# Nanobody mutations against Nocardioides arsenate reductase

The target is arsenate reductase from Nocardioides: MDQSASGDAPGTGLAWADVEACTLPTADRPLRVAEFDDLFTTSLRSIDQPSDTYAHLVLTGDIELAHRARRLVEAEMACCSFFTFTISEPQPGNVSLDIDVLPAHAGVLTGLLDHARAVLAAAS

The starting nanobody, numbered sequentially along its chain: QVQLVESGGGLVQAGGSLRLSCAASGSIFSYHILGWYRQAPGKQRELVAAINANGETDYADSVKGRFTLSRDNAKNTVYLQMNSLKPEDTAVYYCNVLRGPSYWGQGTQVTVSS

The predicted pose of the binder on its target:
């Protein structure tokens, strides 16, 4: 993991990723964003945001959904994520994703959820 | 049953120090952002400090530079070190998760005399 000085590319990176100082190589960043987009597009069913620092997402899909979601969120948290993710699977193919951030990063959560809401609205 | 247990409060003179402890279950400690809240008489409960699983912290402006939140992963415990205490810090202090807590414990009383 490279934590060296950022490239400082304001307004040229990914919407929510540009808000925070994650400096992962560009190739790795596009891959994970595409995987989140794919996950939301195929599986996201609802978003509940009880506060500026917490959101609860419900996903549905095949029996491998929980496994794919866990790998994605673990990879995100391992690099330098501002998100704390919690995955539960009440039933096979029914996944709850809880997302928490520190108050200083409430804007990052807002950015992620605005994107997820746009994906959810386009799918309806 | 998941529990968070606060301790370490007491009476202290202004300028003094106290260390509060919050013992948490392993699952709460590992997968939640933990915070210290306080409630003074007649005031709303407010978040004072928060810490995530990576050890990153965030503080209310009123306590920055005086309070330090830390975690001990071996004991599943977070500590709030409170230095340079002021009478305005007098409150019941509560430990909880940041994720819209449903239940509050008894808290621990901190009283700062002038």
């Amino acid at each position: 993991m490279d934590q060296s000085a950022s490239g400082d590319a304001p307004g040229t990176g990914l919407a929510w990723a540009d808000v925070e100082a994650c400096t992962l190589p560009t190739a790795d960043r596009p891959l994970r964003v595409a995987e989140f987009d794919d996950l939301f597009t195929t599986s996201l069913r609802s978003i509940d945001q009880p506060s500026d620092t917490y959101a609860h997402l419900v996903l549905t899909g095949d029996i491998e959904l929980a496994h794919r979601a866990r790998r994605l969120v673990e990879a995100e948290m391992a690099c330098c994520s501002f998100f704390t993710f919690t995955i539960s699977e009440p039933q096979p193919g029914n996944v709850s994703l809880d997302i928490d951030v520190l108050p200083a990063h409430a804007g990052v959560l807002t950015g992620l959820l605005d994107h997820a809401r746009a994906v959810l609205a386009a799918a309806s | 049953q998941v529990q968070l247990v606060e301790s370490g409060g007491g009476l202290v003179q202004a300028g003094g120090s106290l260390r509060l402890s919050c013992a948490a279950s392993g699952s709460i400690f590992s997968y939640h952002i933990l915070g210290w809240y306080r409630q003074a008489p007649g005031k709303q409960r407010e978040l004072v400090a928060a810490i995530n699983a990576n050890g990153e912290t965030d503080y209310a402006d009123s306590v920055k530079g005086r309070f330090t939140l830390s975690r001990d992963n071996a004991k599943n415990t977070v500590y709030l070190q409170m230095n340079s205490l002021k009478p305005e810090d007098t409150a019941v202090y509560y430990c909880n998760v940041l994720r819209g807590p449903s239940y509050w414990g008894q808290g621990t009383q901190v009283t700062v005399s002038s």

All structures and binding outcomes here are computed predictions, not measurements.

## 1. A50W, D58M, L98Y, R99Q

Binder R99 forms salt bridges with target D98 and D100, and binder D58 hydrogen-bonds to the backbone of target A104. Binder L98 rests on target P103, which binder A50 only grazes. The mutant comes out far behind in the prediction. It has no reliable pose, perhaps because both charged anchors are gone.

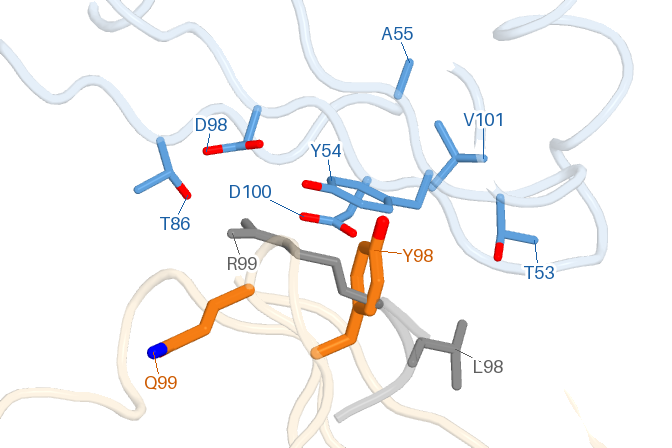
L98Y and R99Q on the parent's pose, with old side chains gray, new ones orange and target residues, including Y54, D98 and D100, blue. Dashes in these pictures mark polar contacts in a single prediction; the discussion ignores those that don't recur across predictions.

## 2. D58T, R99Y

Besides their polar bonds, binder D58 lies against target L102, P103 and A104, and binder R99 against target Y54. The calculation strongly disfavors this pair and cannot place the mutant confidently. Threonine may be too short to reach the target backbone, and tyrosine offers the target aspartates no positive charge.

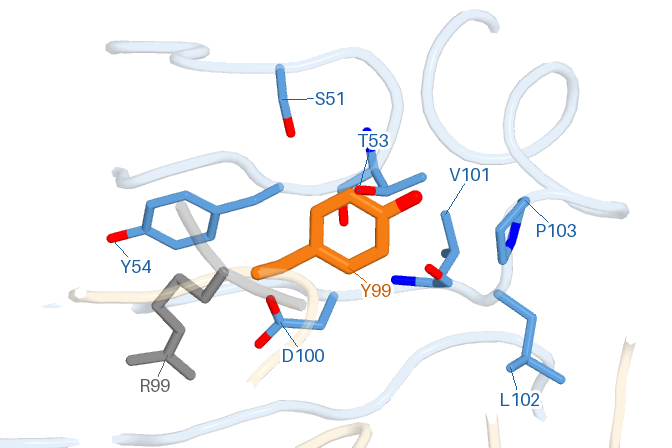
R99Y on the parent's pose, near target Y54 and D100.

## 3. I33V, I51F, N52W, E56L

All four binder residues touch target L102, though I51 does so only lightly, and binder E56 also hydrogen-bonds to target H105. This is a much poorer predicted binder. Its placement is uncertain, but two added aromatic rings may crowd CDR2 while leucine forfeits the hydrogen bond.

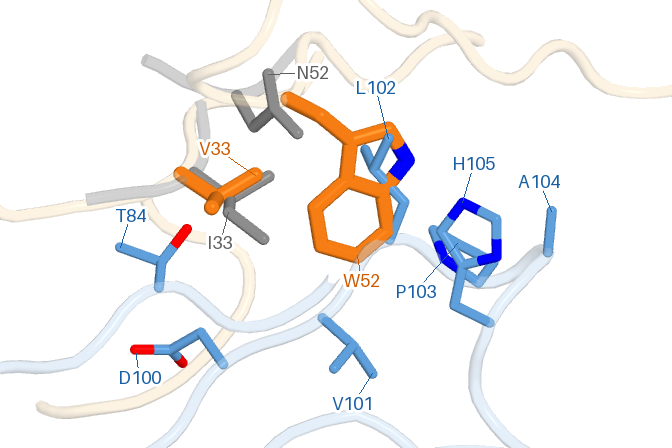
N52W and I33V on the parent's pose, near target D100, L102 and H105.

## 4. Y31T, I33Q, I51P, E56H

Binder I33 sits against target D100, V101 and L102, the last also brushed by binder I51. The backbone of binder Y31 hydrogen-bonds to target T86, and binder E56 to target H105. The mutations are expected to reduce affinity sharply. No dependable pose emerges; proline may distort the strand entering CDR2, and glutamine makes a hydrophobic contact polar.

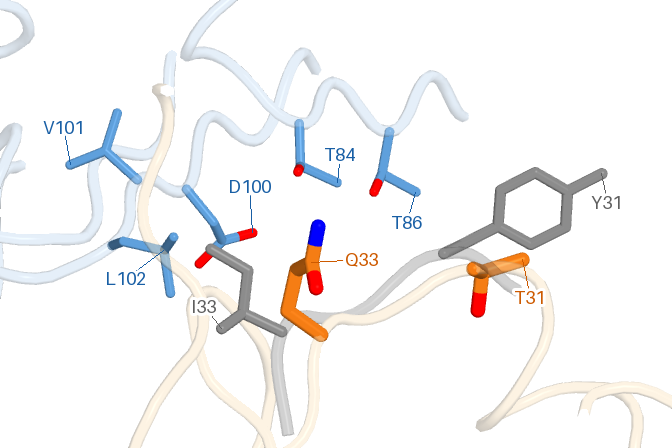
I33Q and Y31T on the parent's pose, near target T84, T86 and D100.

## 5. I33P, E56S, D58L, R99W

Together, these binder residues cover target D100 through H105 and supply the salt bridges and most of the hydrogen bonds. Replacing them is computed to be highly unfavorable. The binding mode is unresolved, plausibly because so many polar contacts lose their side chains at once.

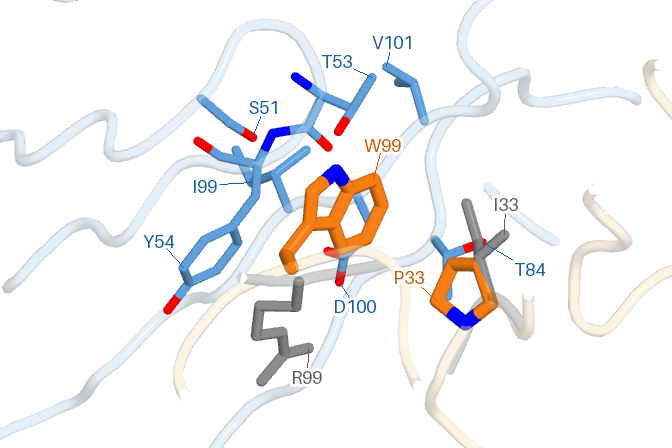
R99W and I33P on the parent's pose, near target Y54, T84 and D100.

## 6. I33W, T57M

Binder I33 fits against target D100 through L102, while binder T57 just skims target L102. The mutant falls far behind the parent in the prediction, without a trustworthy pose. Tryptophan may be too large for the isoleucine's space, although a cost from T57M cannot be excluded.

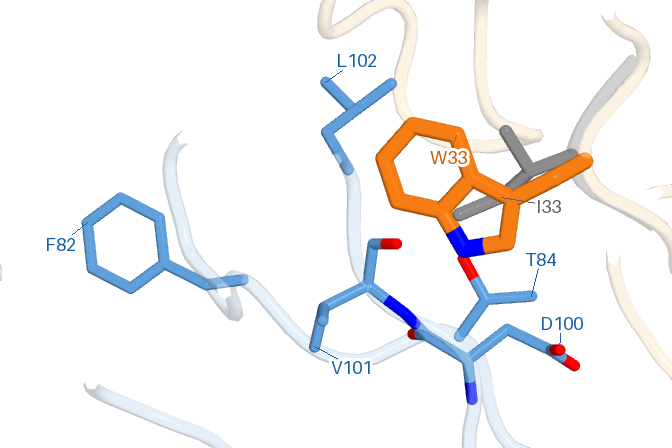
I33W on the parent's pose, near target T84, D100 and L102.

## 7. Y31I, I33E, A50I, T57S

Binder Y31 bonds to target T86 through its backbone, and binder I33 adjoins target D100. Binder A50 and T57 lightly touch target L102. The set is heavily disfavored by the calculation. New contacts cannot be assigned, but a glutamate beside target D100 would probably be repelled.

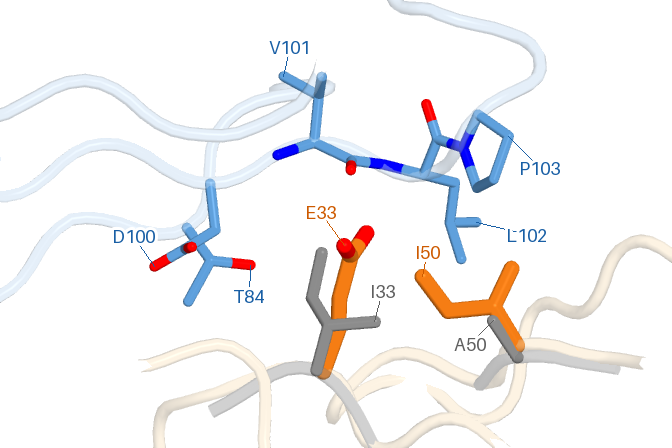
I33E and A50I on the parent's pose, near target D100, L102 and P103.

## 8. I33F, L98K, R99N, G100L

Binder I33 and R99 both meet target D100, binder L98 meets target P103, and binder G100 has no lasting contact. Predicted affinity drops steeply, and no pose is convincing. Asparagine lacks arginine's reach and charge, and phenylalanine may fit poorly in place of isoleucine.

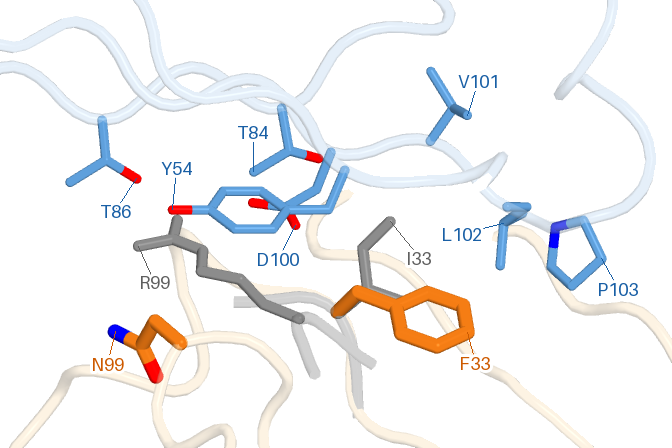
R99N and I33F on the parent's pose, near target Y54, D100 and V101.

## 9. I33T, N52E, T57I, R99G

Binder I33, N52 and, marginally, T57 contact target L102, while binder R99 pairs with the target aspartates. The result is a far poorer predicted binder with no settled orientation. Removing a positive charge and adding a negative one probably suits this acidic patch badly.

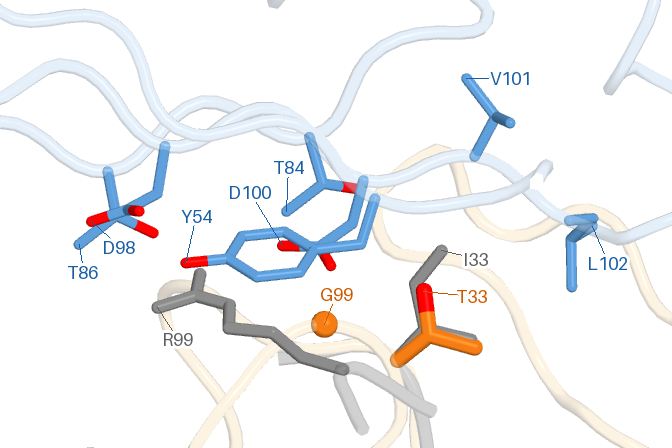
R99G and I33T on the parent's pose, near target D98, D100 and L102.

## 10. F29L, L98A, R99N, G100L

Binder F29 and G100 make no consistent contact, whereas binder L98 touches target P103 and binder R99 bridges target D98 and D100. The calculation puts this mutant far behind and leaves its pose in doubt. Binder I33 and CDR2 are intact, so they apparently cannot make up for these changes.

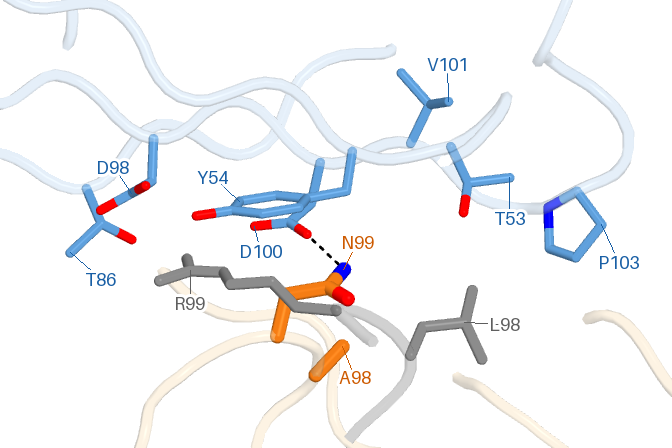
R99N and L98A with target D98, D100 and P103.

## 11. N52I, D58I

Binder N52 and D58 both lean on target L102, and the aspartate hydrogen-bonds to the backbone of target A104. Two isoleucines are computed to be very unfavorable here, giving no reliable complex despite keeping binder R99. This target loop looks hydrophobic, but its exposed backbone probably needs a polar partner.

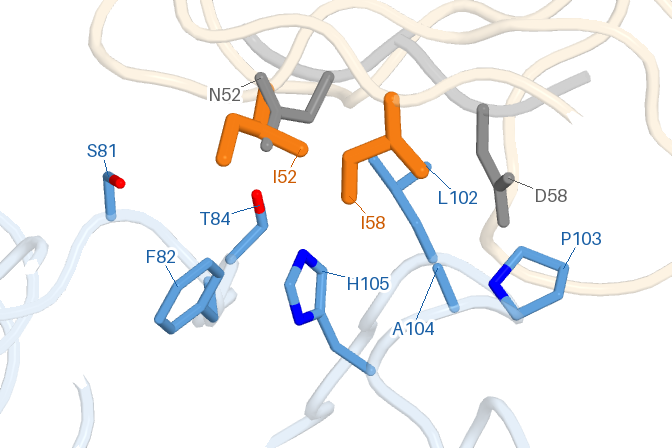
D58I and N52I with target S81, L102 and A104.

## 12. I51Y, R99H

Binder I51 hardly reaches target L102, while binder R99 hydrogen-bonds to target T86 alongside its salt bridges. A large reduction in affinity is expected. The pose is uncertain, but histidine, shorter and mostly neutral, is unlikely to span two aspartates as arginine does.

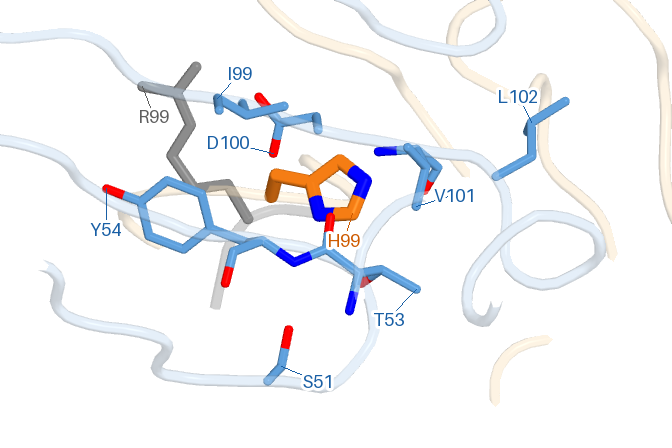
R99H on the parent's pose, near target Y54 and D100.

## 13. I51L, E56L, L98V, R99H

Binder I51 grazes target L102, and binder E56, L98 and R99 engage target H105, P103 and the aspartate pair, respectively. The calculation strongly disfavors the mutant and finds no dependable arrangement. Loss of the charged side chains at binder positions 56 and 99 is a plausible cause.

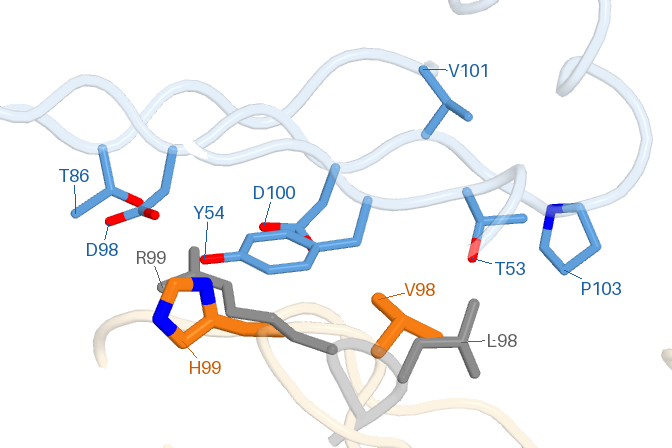
R99H and L98V with target D98, D100 and P103.

## 14. A53P, N54Q

In CDR2, binder A53 has no stable contact and binder N54 just brushes target S81. The mutant comes out ahead in the prediction and becomes the parent. Binder P53 now rests on target T84, while binder Q54 lightly touches target M77, S81 and T84. Proline may stiffen the loop as well as add packing, and glutamine reaches farther, but their contributions cannot be separated.

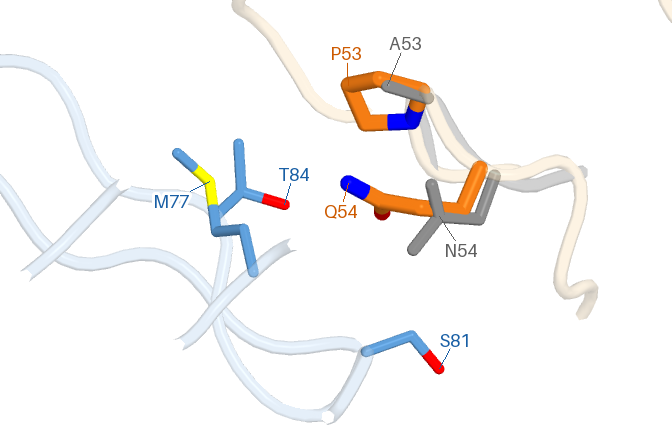
N54Q and A53P with target M77, S81 and T84.

## 15. S30K, Y31T, L34I, D58E

Binder S30 and L34 lack steady contacts, and binder Y31 now only skims target T84 and T86. Binder D58 lies along target L102 through A104. The mutant is a better predicted binder, and all four mutations carry forward.

Binder E58 keeps the hydrogen bond to the target A104 backbone and the packing on target P103 and A104, but gives up packing on target L102. The CDR1 changes add no contacts. Keeping a carboxylate may be why glutamate is tolerated, though the contacts do not explain the gain.

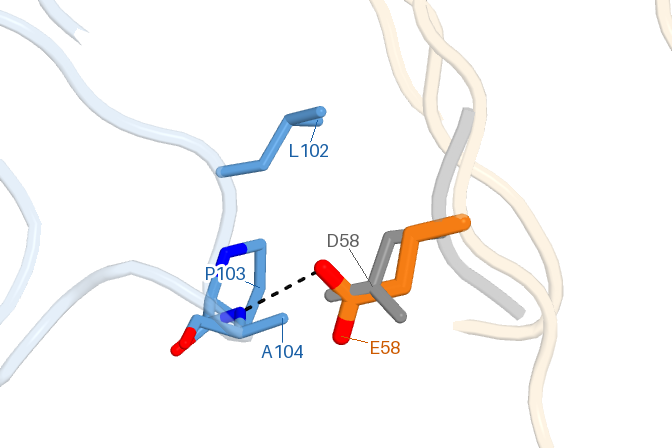
D58E with target L102, P103 and A104.

## 16. I33V, I51M, L98M, R99N

Binder I33 presses on target D100 through L102, and binder I51 grazes that leucine. Binder L98 contacts target P103, and binder R99 holds both salt bridges. The mutations are expected to reduce affinity greatly, so the parent stays.

Binder V33 makes only faint contacts, and binder N99 hydrogen-bonds to target D100 without any salt bridge. These losses apparently outweigh new packing of binder M98 on target T53 and a new hydrogen bond from binder N52 to the target S81 backbone.

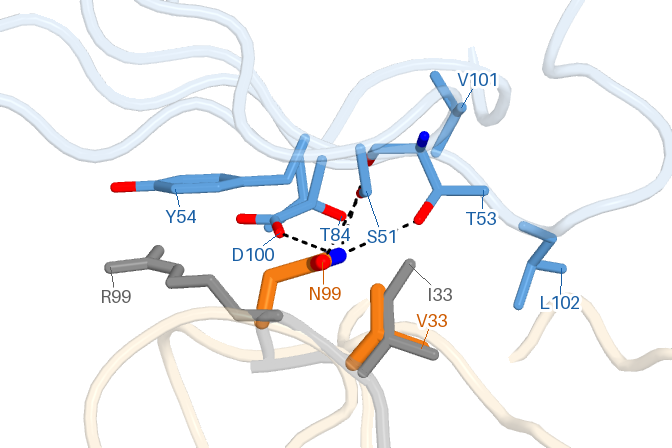
R99N and I33V with target Y54, T84 and D100.

## 17. F29V, S102K

Neither binder F29 nor binder S102 touches the target consistently. The prediction is essentially level with the parent, which is retained. The new side chains also lack steady contacts. Elsewhere, binder N52, E56 and R99 gain packing on target L102, H105 and D100, respectively, while binder L98 loses its packing on target P103, with no clear net benefit.

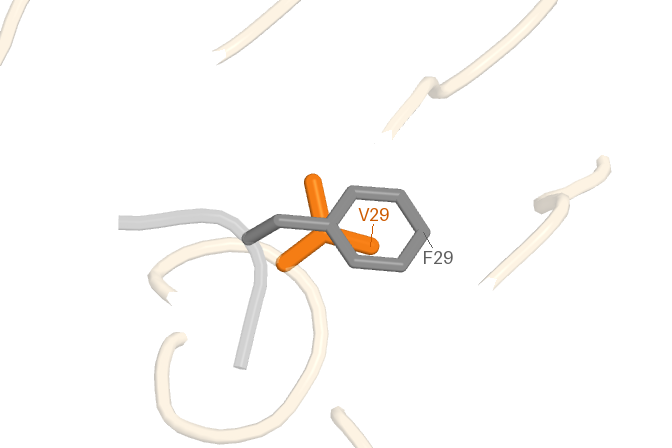
F29V, with no target residue near enough to draw.

## 18. P53A, E58D, R99N, P101D

Binder P53 rests on target T84, binder E58 on target P103 and A104, and binder R99 pairs with the aspartates; binder P101 has no regular partner. The combination is computed to be strongly unfavorable.

Binder A53 loses the packing, while binder D58 preserves the backbone hydrogen bond. Binder N99 hydrogen-bonds to target T53 and D100, but neutral bonds seem a poor substitute for salt bridges. The two reversions may add to the cost.

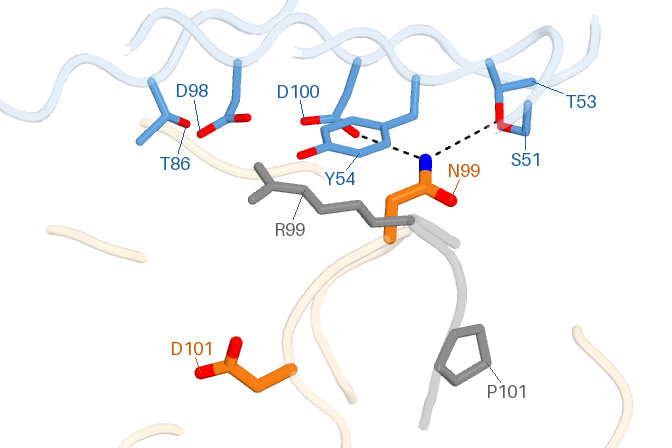
R99N and P101D with target T53, D98 and D100.

## 19. F29V, G55D, G100Y, P101D

None of these binder residues, spread across the three CDRs, holds a steady target contact. The mutant is favored by the calculation and replaces the parent.

The replacements make no steady contacts either. Binder I33 gains packing on target T84 and binder E56 on target H105, while binder L98 loses its packing on target P103. The benefit may be indirect, perhaps because replacing two glycines restricts the loops. F29V also appears in level mutant 17, which hints that the other mutations matter more.

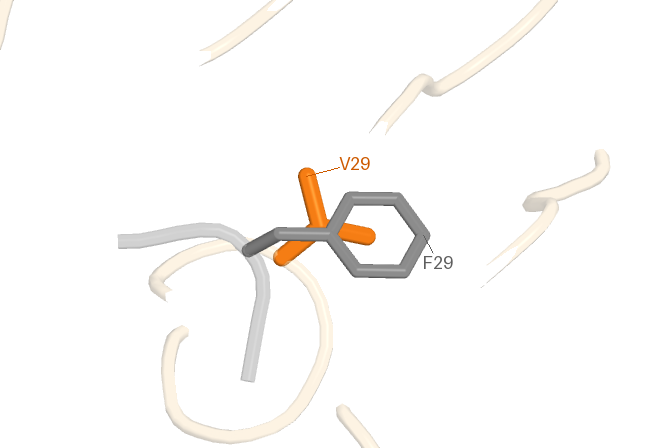
F29V, with no target residue within drawing distance.

## The best design and what the predictions favor

Mutant 19 is the best overall: QVQLVESGGGLVQAGGSLRLSCAASGSIVKTHIIGWYRQAPGKQRELVAAINPQDETEYADSVKGRFTLSRDNAKNTVYLQMNSLKPEDTAVYYCNVLRYDSYWGQGTQVTVSS

It carries F29V, S30K, Y31T, L34I, A53P, N54Q, G55D, D58E, G100Y and P101D. It is a far better predicted binder than the starting nanobody, and its interface is modeled with confidence.

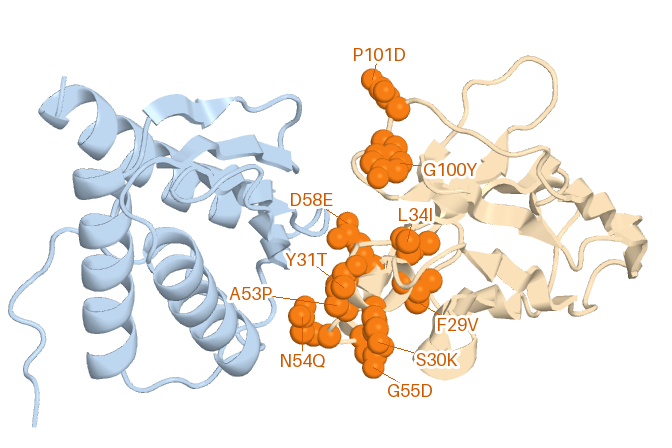
The final complex, with the target pale blue, the binder pale orange and side chains changed from the start as orange spheres.

The predictions favor a long, positive arginine at binder position 99, lying against target Y54 and D98 and forming a salt bridge with target D100. At binder position 33 they favor isoleucine, a medium-sized hydrophobic side chain that fits against target T84, D100 and V101. Every mutant altering either position falls far behind, although neither is ever changed alone.

In CDR2, the favored side chains combine packing with hydrogen bonding. Binder N52 bonds to the target S81 backbone, binder E56 to target H105, and an acidic residue at binder position 58 to the target A104 backbone. Binder P53 and Q54 extend the interface over target T84 and S81.

The calculations argue against neutralizing binder R99, changing the size or polarity of binder I33, or trading the hydrogen-bonding CDR2 residues for hydrophobic ones. Predicted gains come from preserving that chemistry while adjusting the loop positions around it.